# Tuning an antibody against a bacterial thiamine-binding domain protein

The target is a bacterial thiamine-binding protein domain-containing protein: MAMVAVSISPIGTGETSVSHFVAEAERVLARYPALNYRLDPMFTTIEGDLSTIFAAIQEMHEALVAMGAKRLSTVIKIDDRRDVHHSMDEKVAAVLAKLNGEGASEWE

The starting binder is an antibody Fv: VH: QVQLVESGGGVVQPGRSLRLSCAASGFDSDSPLEHWVRQTPDRGLEWVAIINLPSGRIFYADSVKGRFTISRDNYKNTLYLQMNSLRAEDTAVYFCARDSEDFGENLGISYWGQGTLVTVSS VL: DIQMTQSPSTLSASVGDRVTITCRASQSIINELAWYQQKPGKAPKLLIYKASNLQTGVPSRFSGSGSGTEFTLTISGLQPDDFVTYYCLQYLGLYTFGQGTKVEIK

Co-folded model of the target and the binder:
Amino acid sequence: MAMVAVSISPIGTGETSVSHFVAEAERVLARYPALNYRLDPMFTTIEGDLSTIFAAIQEMHEALVAMGAKRLSTVIKIDDRRDVHHSMDEKVAAVLAKLNGEGASEWE
Amino acid sequence: QVQLVESGGGVVQPGRSLRLSCAASGFDSDSPLEHWVRQTPDRGLEWVAIINLPSGRIFYADSVKGRFTISRDNYKNTLYLQMNSLRAEDTAVYFCARDSEDFGENLGISYWGQGTLVTVSS
Amino acid sequence: DIQMTQSPSTLSASVGDRVTITCRASQSIINELAWYQQKPGKAPKLLIYKASNLQTGVPSRFSGSGSGTEFTLTISGLQPDDFVTYYCLQYLGLYTFGQGTKVEIK
């Protein structure tokens, strides 16, 4: 199972708002039934099969180019953990428990 | 012993409705992906609908979009297919199915029921 | 929409033969392809997943190969129980089955 944070930024569009590019990237991602995802202010977090996630990101690039983007800057962080299964919610919950001093000391 | 059991098939007239049910038993955990797939002798297997259980996201084949609704009752561990505005071409054996992967490992469809027959005829 | 083309539709063979069945995708599906066997009156049974991985309990005479757009199921040394129908499934995004291949006794 992979957890991936991705941010795709169009470069040199001459606009200050990128919301329609973000919306199109989310529409691409929404077409993948086996992926779970959440839009956050700076990144979209995706859970699922790593090969499928890479295919989705590549399709996002093609969709943004089709909308008129001529240069894209993409940041991807991958957490590919194969020994323990964590959802996005479980990973956040474990951190919050640690901050509150509770006994959630084992991240697996 | 894991098992998927479909029910609710039968003979109906065009334009009428049926609701199919699929009861799951013996599974240790819910699959993140549950499907309906149908089959006819001349068209073979055709994927119909999927629900992603964690997100609740739902997808349909174009041939049934707007007419069929997939849903799930997690308390009863039961998957449903509501079929409205039935047509002759909807005549098929309907299977429910599950992906048996952990979340993040999509290994295709691993578990199938035995199917329920839906016949749409005048 | 990804189209799947499976060939041949019907294949005649004898016990002990090696046979191949091909599926082609209209666009790359990487390795997100599965092979199923279906006996008459029964549900499909998963044989191969991710193009080449043998499902637990499936005999080693079954093998899969390919990536991108072209995929092959090979049965080495056909057995009497293998004279049934086979389907491929692409599952990269949505789901599309091939048309099926019926393997018949010559």
């Amino acid at each position: 199972m992979a957890m991936v944070a991705v941010s795709i930024s169009p470069i040199g569009t001459g606009e200050t708002s990128v919301s329609h590019f973000v919306a199109e990237a989310e529409r691409v991602l929404a077409r993948y039934p086996a992926l779970n995802y959440r839009l956050d202010p700076m990144f979209t977090t995706i859970e699922g099969d790593l090969s499928t996630i890479f295919a989705a990101i590549q399709e996002m690039h093609e969709a943004l180019v089709a909308m008129g983007a001529k240069r894209l800057s993409t940041v991807i962080k991958i957490d590919d953990r194969r020994d323990v299964h964590h959802s996005m919610d479980e990973k956040v919950a474990a951190v919050l428990a640690k901050l509150n001093g509770e006994g959630a000391s084992e991240w697996e | 012993q894991v098992q998927l059991v479909e029910s609710g098939g039968g003979v109906v007239q065009p334009g009428r409705s049926l609701r199919l049910s699929c009861a799951a038993s013996g599974f240790d955990s819910d699959s993140p992906l549950e499907h309906w797939v149908r089959q006819t002798p001349d068209r073979g297997l055709e994927w119909v609908a999927i629900i992603n259980l964690p997100s609740g996201r739902i997808f349909y084949a174009d041939s049934v979009k707007g007419r069929f609704t997939i849903s799930r009752d997690n308390y009863k561990n039961t998957l449903y297919l509501q079929m409205n505005s039935l047509r002759a071409e909807d005549t098929a054996v309907y299977f429910c199915a599950r992906d048996s992967e952990d979340f993040g490992e999509n290994l295709g469809i691993s578990y199938w029921g035995q199917g329920t027959l839906v016949t749409v005829s005048s | 929409d990804i189209q799947m083309t499976q060939s041949p539709s019907t294949l005649s063979a004898s016990v002990g033969d090696r046979v191949t069945i091909t599926c082609r995708a209209s666009q790359s599906i990487i390795n997100e392809l599965a092979w199923y066997q279906q006996k008459p009156g029964k549900a499909p049974k998963l044989l191969i997943y991710k193009a080449s991985n043998l499902q637990t309990g499936v005999p080693s005479r079954f093998s899969g190969s390919g990536s991108g757009t072209e995929f092959t199921l090979t049965i080495s040394g056909l057995q009497p129980d293998d004279f049934v129908t086979y389907y491929c499934l692409q599952y990269l995004g949505l789901y599309t089955f091939g048309q099926g291949t019926k393997v018949e006794i010559k």

The site includes the target's P33–A34 loop and neighboring N36, a patch around acidic D49, T52 and A55, and a region around M1 and R82. Antibody residues are marked heavy or light and numbered sequentially along each chain; unmarked residues belong to the target.

All structures and binding changes here come from computation, not measurement. Each step mutates the template, meaning the best design so far.

## 1. What does heavy E101→W/N106→L with light N31→R/E32→Q do?

Prediction: Binding is expected to strengthen, and this becomes the template.

Light E32 holds a negative charge near D49, whereas neutral glutamine hydrogen-bonds to D49 and T52. Heavy W101 gains packing against M1, G48 and D49, and heavy L106 meets D49 through packing and a backbone hydrogen bond. Light R31 makes no steady contact. Less repulsion and more packing probably help, though the mutations arrive together and the pose shifts.

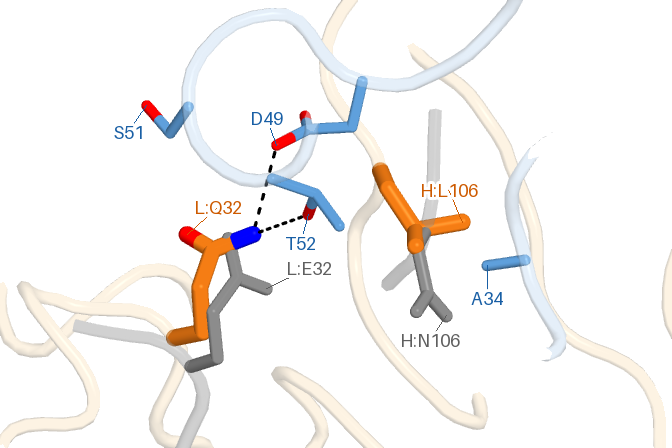
Light E32→Q and heavy N106→L, with old side chains gray, new ones orange, and target A34, D49, S51 and T52 blue. Dashes in these pictures mark polar contacts in a single prediction; the description keeps to bonds found in a majority of the models.

## 2. How does heavy E105→G with light Q32→E fare?

Prediction: The pair is expected to weaken binding.

Glycine gives up heavy E105's salt bridge to R82, and neighboring heavy G104 loses its backbone bond to M1. Light E32 again puts like charge beside D49.

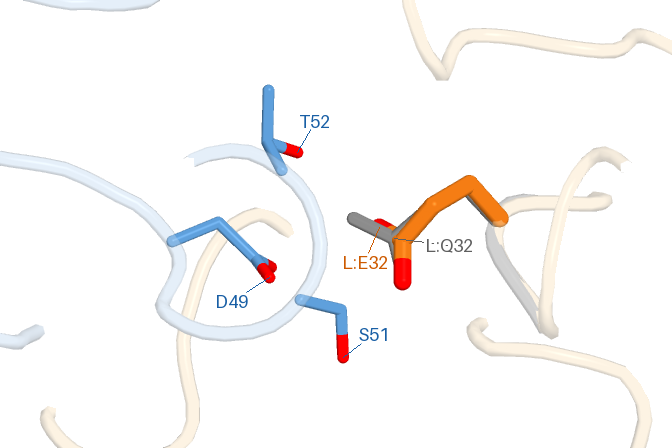
Light Q32→E near target D49, S51 and T52, with the old binder overlaid on the new pose.

## 3. What about heavy N52→D/F59→Y?

Prediction: This is expected to be a much weaker binder.

In the template, heavy N52 hydrogen-bonds to N36 and the P33 backbone, while heavy F59 rests against P33. Aspartate lacks asparagine's hydrogen-bond donor, a possible cause, but the variant has no reliable pose to inspect.

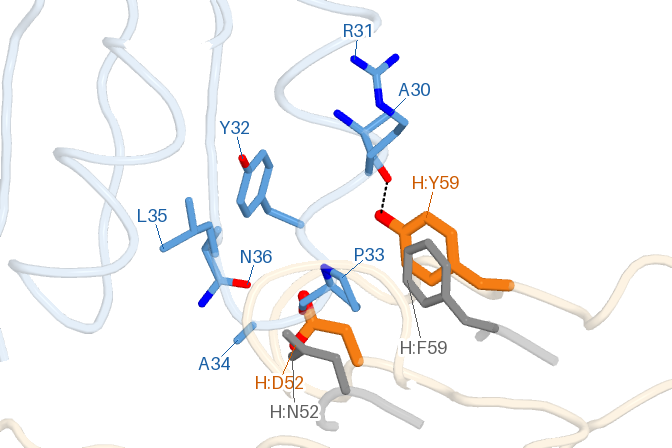
Heavy N52→D/F59→Y beside target A30 through N36.

## 4. What follows from heavy R57→K/F59→N/G104→A with light L92→R?

Prediction: These mutations are computed to be severely damaging.

The variant cannot be placed with confidence. Lysine may fail to reproduce heavy R57's hydrogen bonds to the A30, Y32 and L35 backbones. Polar groups also replace hydrophobic packing by heavy F59 on P33 and light L92 on T52 and A55.

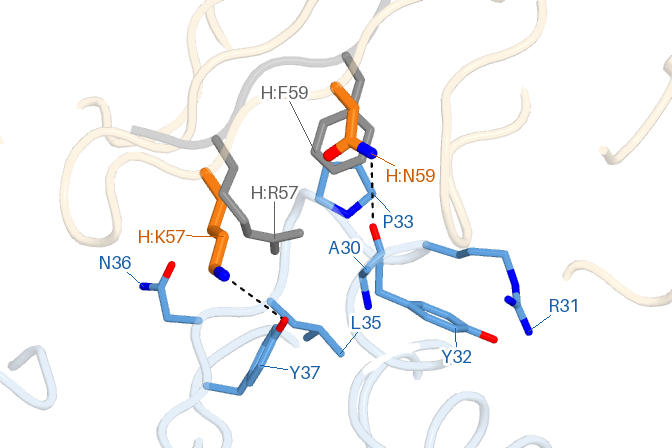
Heavy R57→K/F59→N with target A30, Y32, P33, L35 and Y37.

## 5. How about heavy L33→F/P54→G with light L92→G/G93→D?

Prediction: Modelled binding weakens sharply.

Phenylalanine may crowd A34, where heavy L33 fits, and glycine removes light L92's packing surface. Without a dependable pose, both explanations are tentative.

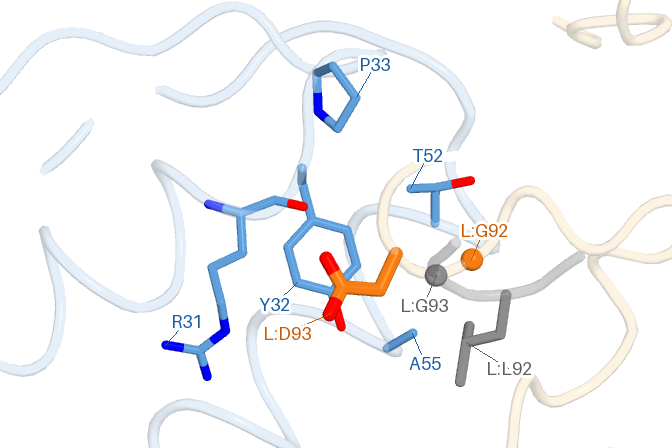
Light L92→G/G93→D near target P33, T52 and A55.

## 6. What does heavy N52→I do?

Prediction: The antibody is expected to bind far more weakly.

This mutation isolates the position. No clear pose emerges, but isoleucine's side chain cannot hydrogen-bond to P33 or N36, and its branching near the backbone may fit poorly.

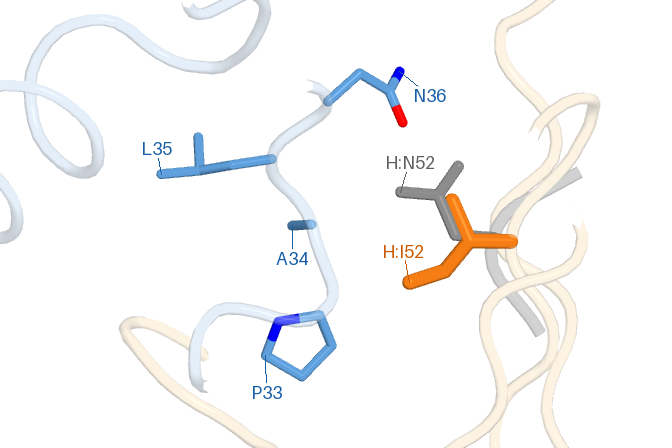
Heavy N52→I overlaid on the earlier pose, beside target P33 through N36.

## 7. What happens with heavy W101→E/L106→N?

Prediction: Restoring these starting residues is expected to be damaging.

Heavy E101 hydrogen-bonds to H85 but forfeits tryptophan's packing on M1, G48 and D49, and heavy N106 only grazes D49. With the light chain unchanged, the hydrophobic pair appears to contribute in its own right.

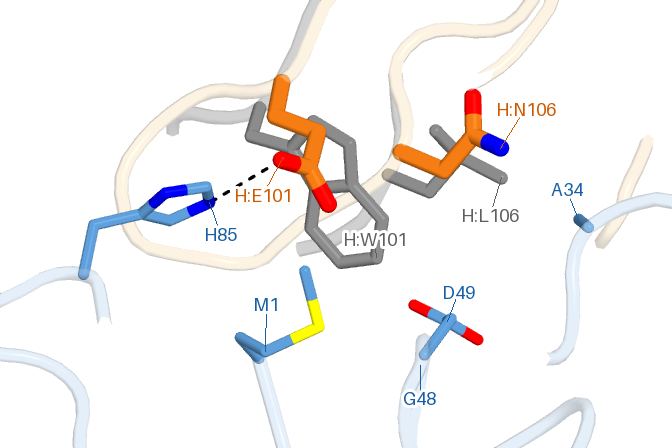
Heavy W101→E/L106→N with target M1, G48, D49 and H85.

## 8. How does heavy N52→L/F59→G/F103→S with light L92→I fare?

Prediction: A weaker binder is expected.

Heavy L52 packs along P33 through N36 in place of asparagine's hydrogen bonds. Heavy G59 hardly reaches P33, and light I92 keeps A55 but loses T52. The new packing apparently falls short of covering these losses.

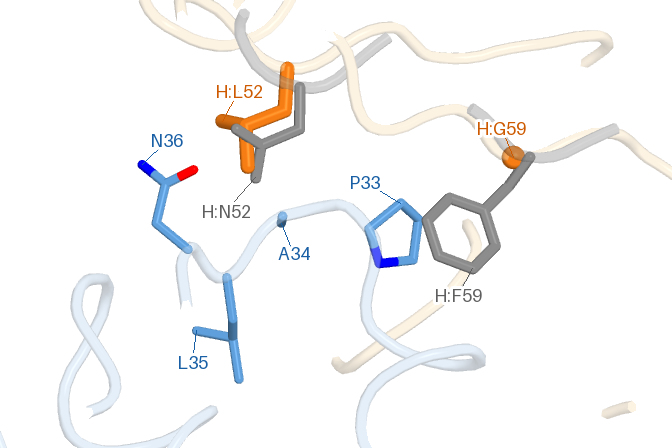
Heavy N52→L/F59→G beside target P33 through N36, with the old binder overlaid on the new pose.

## 9. What about heavy W101→E/S110→A with light R31→K/Q32→N?

Prediction: The set is computed to weaken binding.

Heavy E101 retains packing only on M1, while the shorter light N32 bonds to T52 but misses D49. Neither remaining position makes steady contact, so a looser hold around D49 is the likely cause.

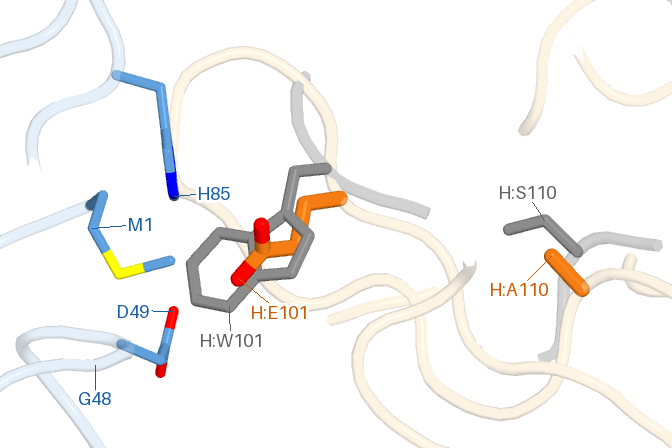
Heavy W101→E/S110→A with target M1, G48, D49 and H85.

## 10. What does light I30→V do?

Prediction: The variant is expected to bind more tightly and becomes the template.

Isoleucine packs against A55, which the smaller valine merely brushes. That reduced contact does not explain the gain.

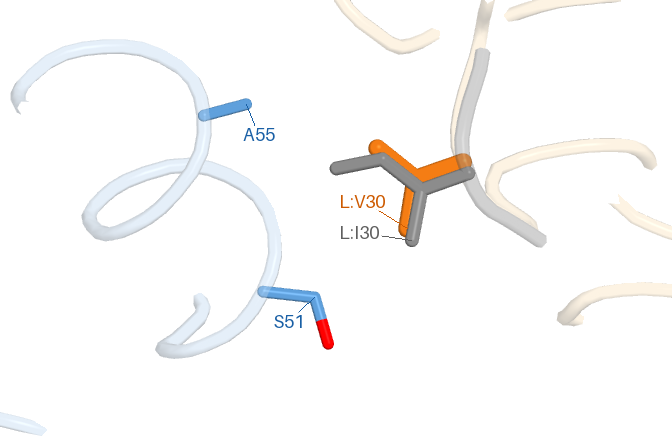
Light I30→V near target S51 and A55.

## 11. What follows from heavy N52→Q with light K50→R?

Prediction: Much weaker binding is expected.

Heavy Q52 bonds to the P33 and L35 backbones but only packs against N36, and heavy R57 loses its bond to Y32. Light R50 keeps the D49 salt bridge and adds a hydrogen bond to S51. The longer side chains may disturb the fit despite their new bonds.

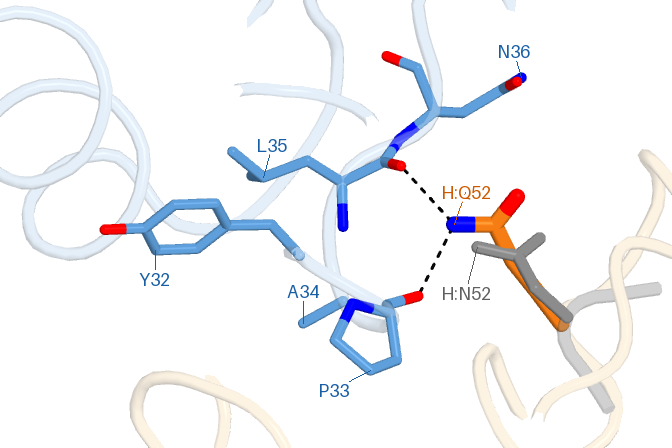
Heavy N52→Q beside target Y32 through N36.

## 12. How about heavy P32→N/I58→T?

Prediction: The pair is computed to be advantageous and joins the template.

Neither position steadily touches the target before or after, so contacts offer no explanation. An indirect effect on their neighbors, heavy L33, R57 and F59, is possible.

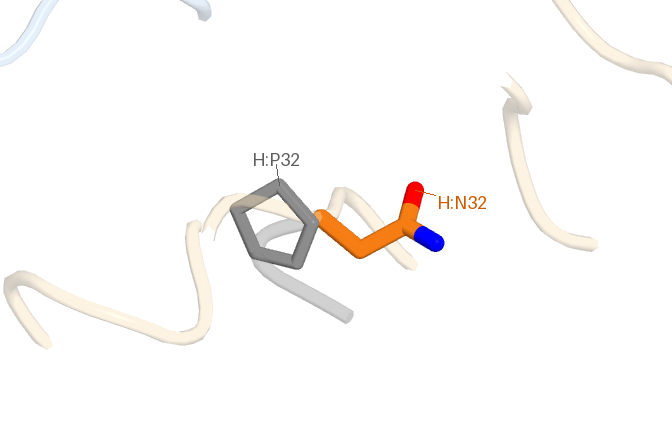
Heavy P32→N, with no target residue close enough to draw.

## 13. What happens with heavy G104→W and light Q32→E/L92→Q/L94→M?

Prediction: This design is expected to bind more weakly.

Heavy W104 trades glycine's backbone bond to M1 for packing on R82, and heavy E105's salt bridge disappears. Light E32 bonds to S51 but probably repels D49. Light Q92 loses packing on Y32 and T52, while light M94 still meets P33.

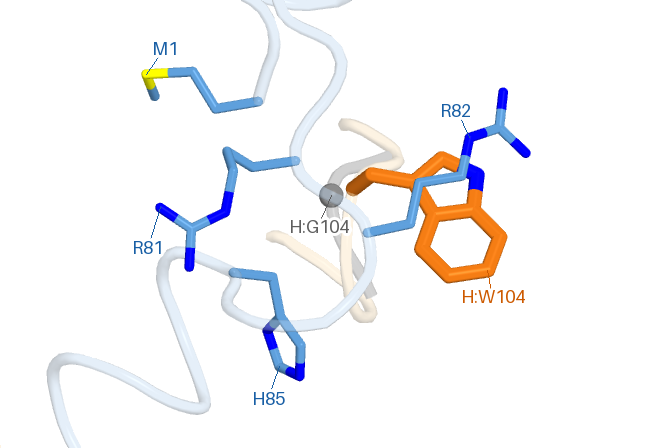
Heavy G104→W near target M1, R81, R82 and H85, with the old binder overlaid on the new pose.

## 14. How does heavy G104→L with light L92→A fare?

Prediction: A large loss of binding is expected.

The pose is uncertain. Leucine may hinder the close backbone approach to M1, and alanine is probably too short to span Y32, T52 and A55.

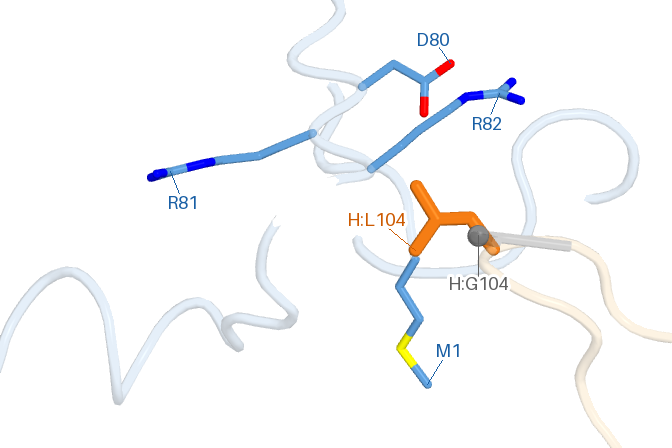
Heavy G104→L with target M1, D80, R81 and R82.

## 15. What does heavy E105→G/L106→N/L107→E with light Y91→I do?

Prediction: The combination is computed to be damaging.

Heavy G105 loses the R82 salt bridge, and heavy N106 loses most contact with D49. Heavy F103 takes over the M1 backbone bond from heavy G104 and packs on R82 and D83, apparently without compensating fully. The other mutated positions make no steady contact.

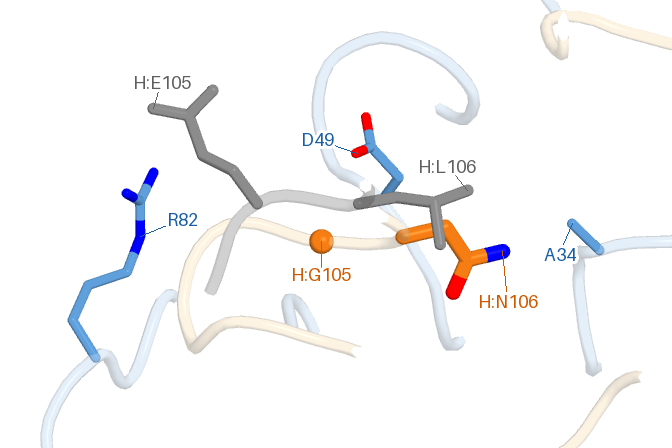
Heavy E105→G/L106→N with target A34, D49 and R82.

## 16. What about heavy S29→F with light L94→I?

Prediction: The pair is expected to be tolerated, with binding about unchanged, so the template stays.

Light I94 packs on P33 as leucine does, and heavy F29 only skims H85.

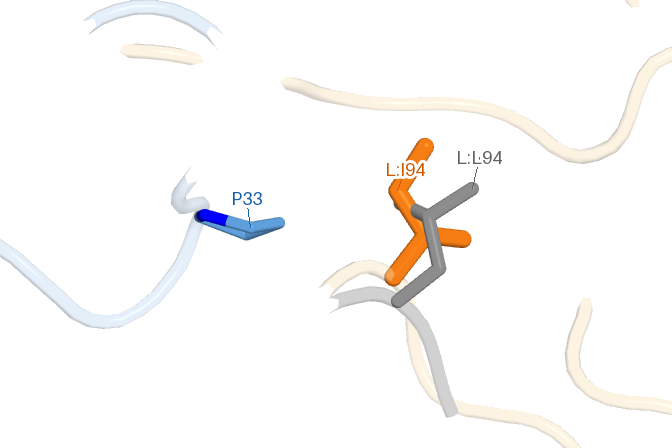
Light L94→I beside target P33.

## What does this target want from a binder?

The best design comes from step 12 and carries heavy P32→N/I58→T/E101→W/N106→L and light I30→V/N31→R/E32→Q. It is predicted to bind far more tightly than the start, with moderate confidence in the modelled interface.

Its sequence is: VH: QVQLVESGGGVVQPGRSLRLSCAASGFDSDSNLEHWVRQTPDRGLEWVAIINLPSGRTFYADSVKGRFTISRDNYKNTLYLQMNSLRAEDTAVYFCARDSWDFGELLGISYWGQGTLVTVSS VL: DIQMTQSPSTLSASVGDRVTITCRASQSIVRQLAWYQQKPGKAPKLLIYKASNLQTGVPSRFSGSGSGTEFTLTISGLQPDDFVTYYCLQYLGLYTFGQGTKVEIK

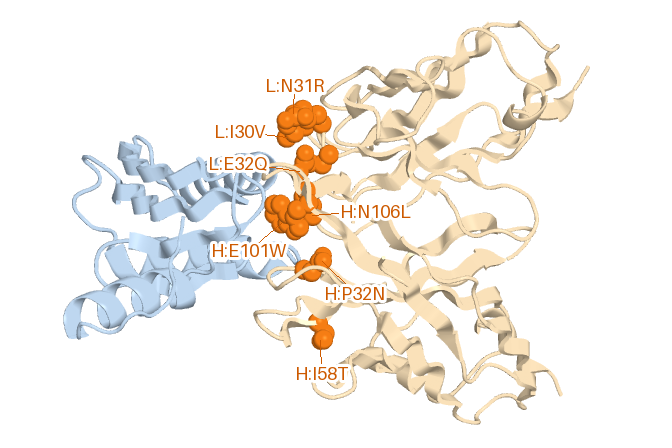
The final complex, with the target pale blue, the binder pale orange and mutated side chains as orange spheres.

Around the P33 loop, the predictions favor asparagine at heavy 52 and arginine at heavy 57 for hydrogen bonding, surrounded by hydrophobic heavy L33, I50 and F59 and light L94. Only heavy N52 among these is tested alone, and every design replacing it is predicted to be weaker.

Around D49, they favor packing from heavy W101 and L106, a neutral amide with glutamine's reach at light 32, and positive charge from light K50. Nearby, light L92 supplies a hydrophobic side chain spanning Y32, T52 and A55. Toward M1 and R82, they favor glycine at heavy 104 and an acid at heavy 105.

The changes to avoid, judging mostly from combined mutations, are negative charge beside D49, a side chain at heavy 104, and small or polar residues at light 92. Light V30 and the heavy N32/T58 pair suggest that positions with little direct contact are also worth exploring.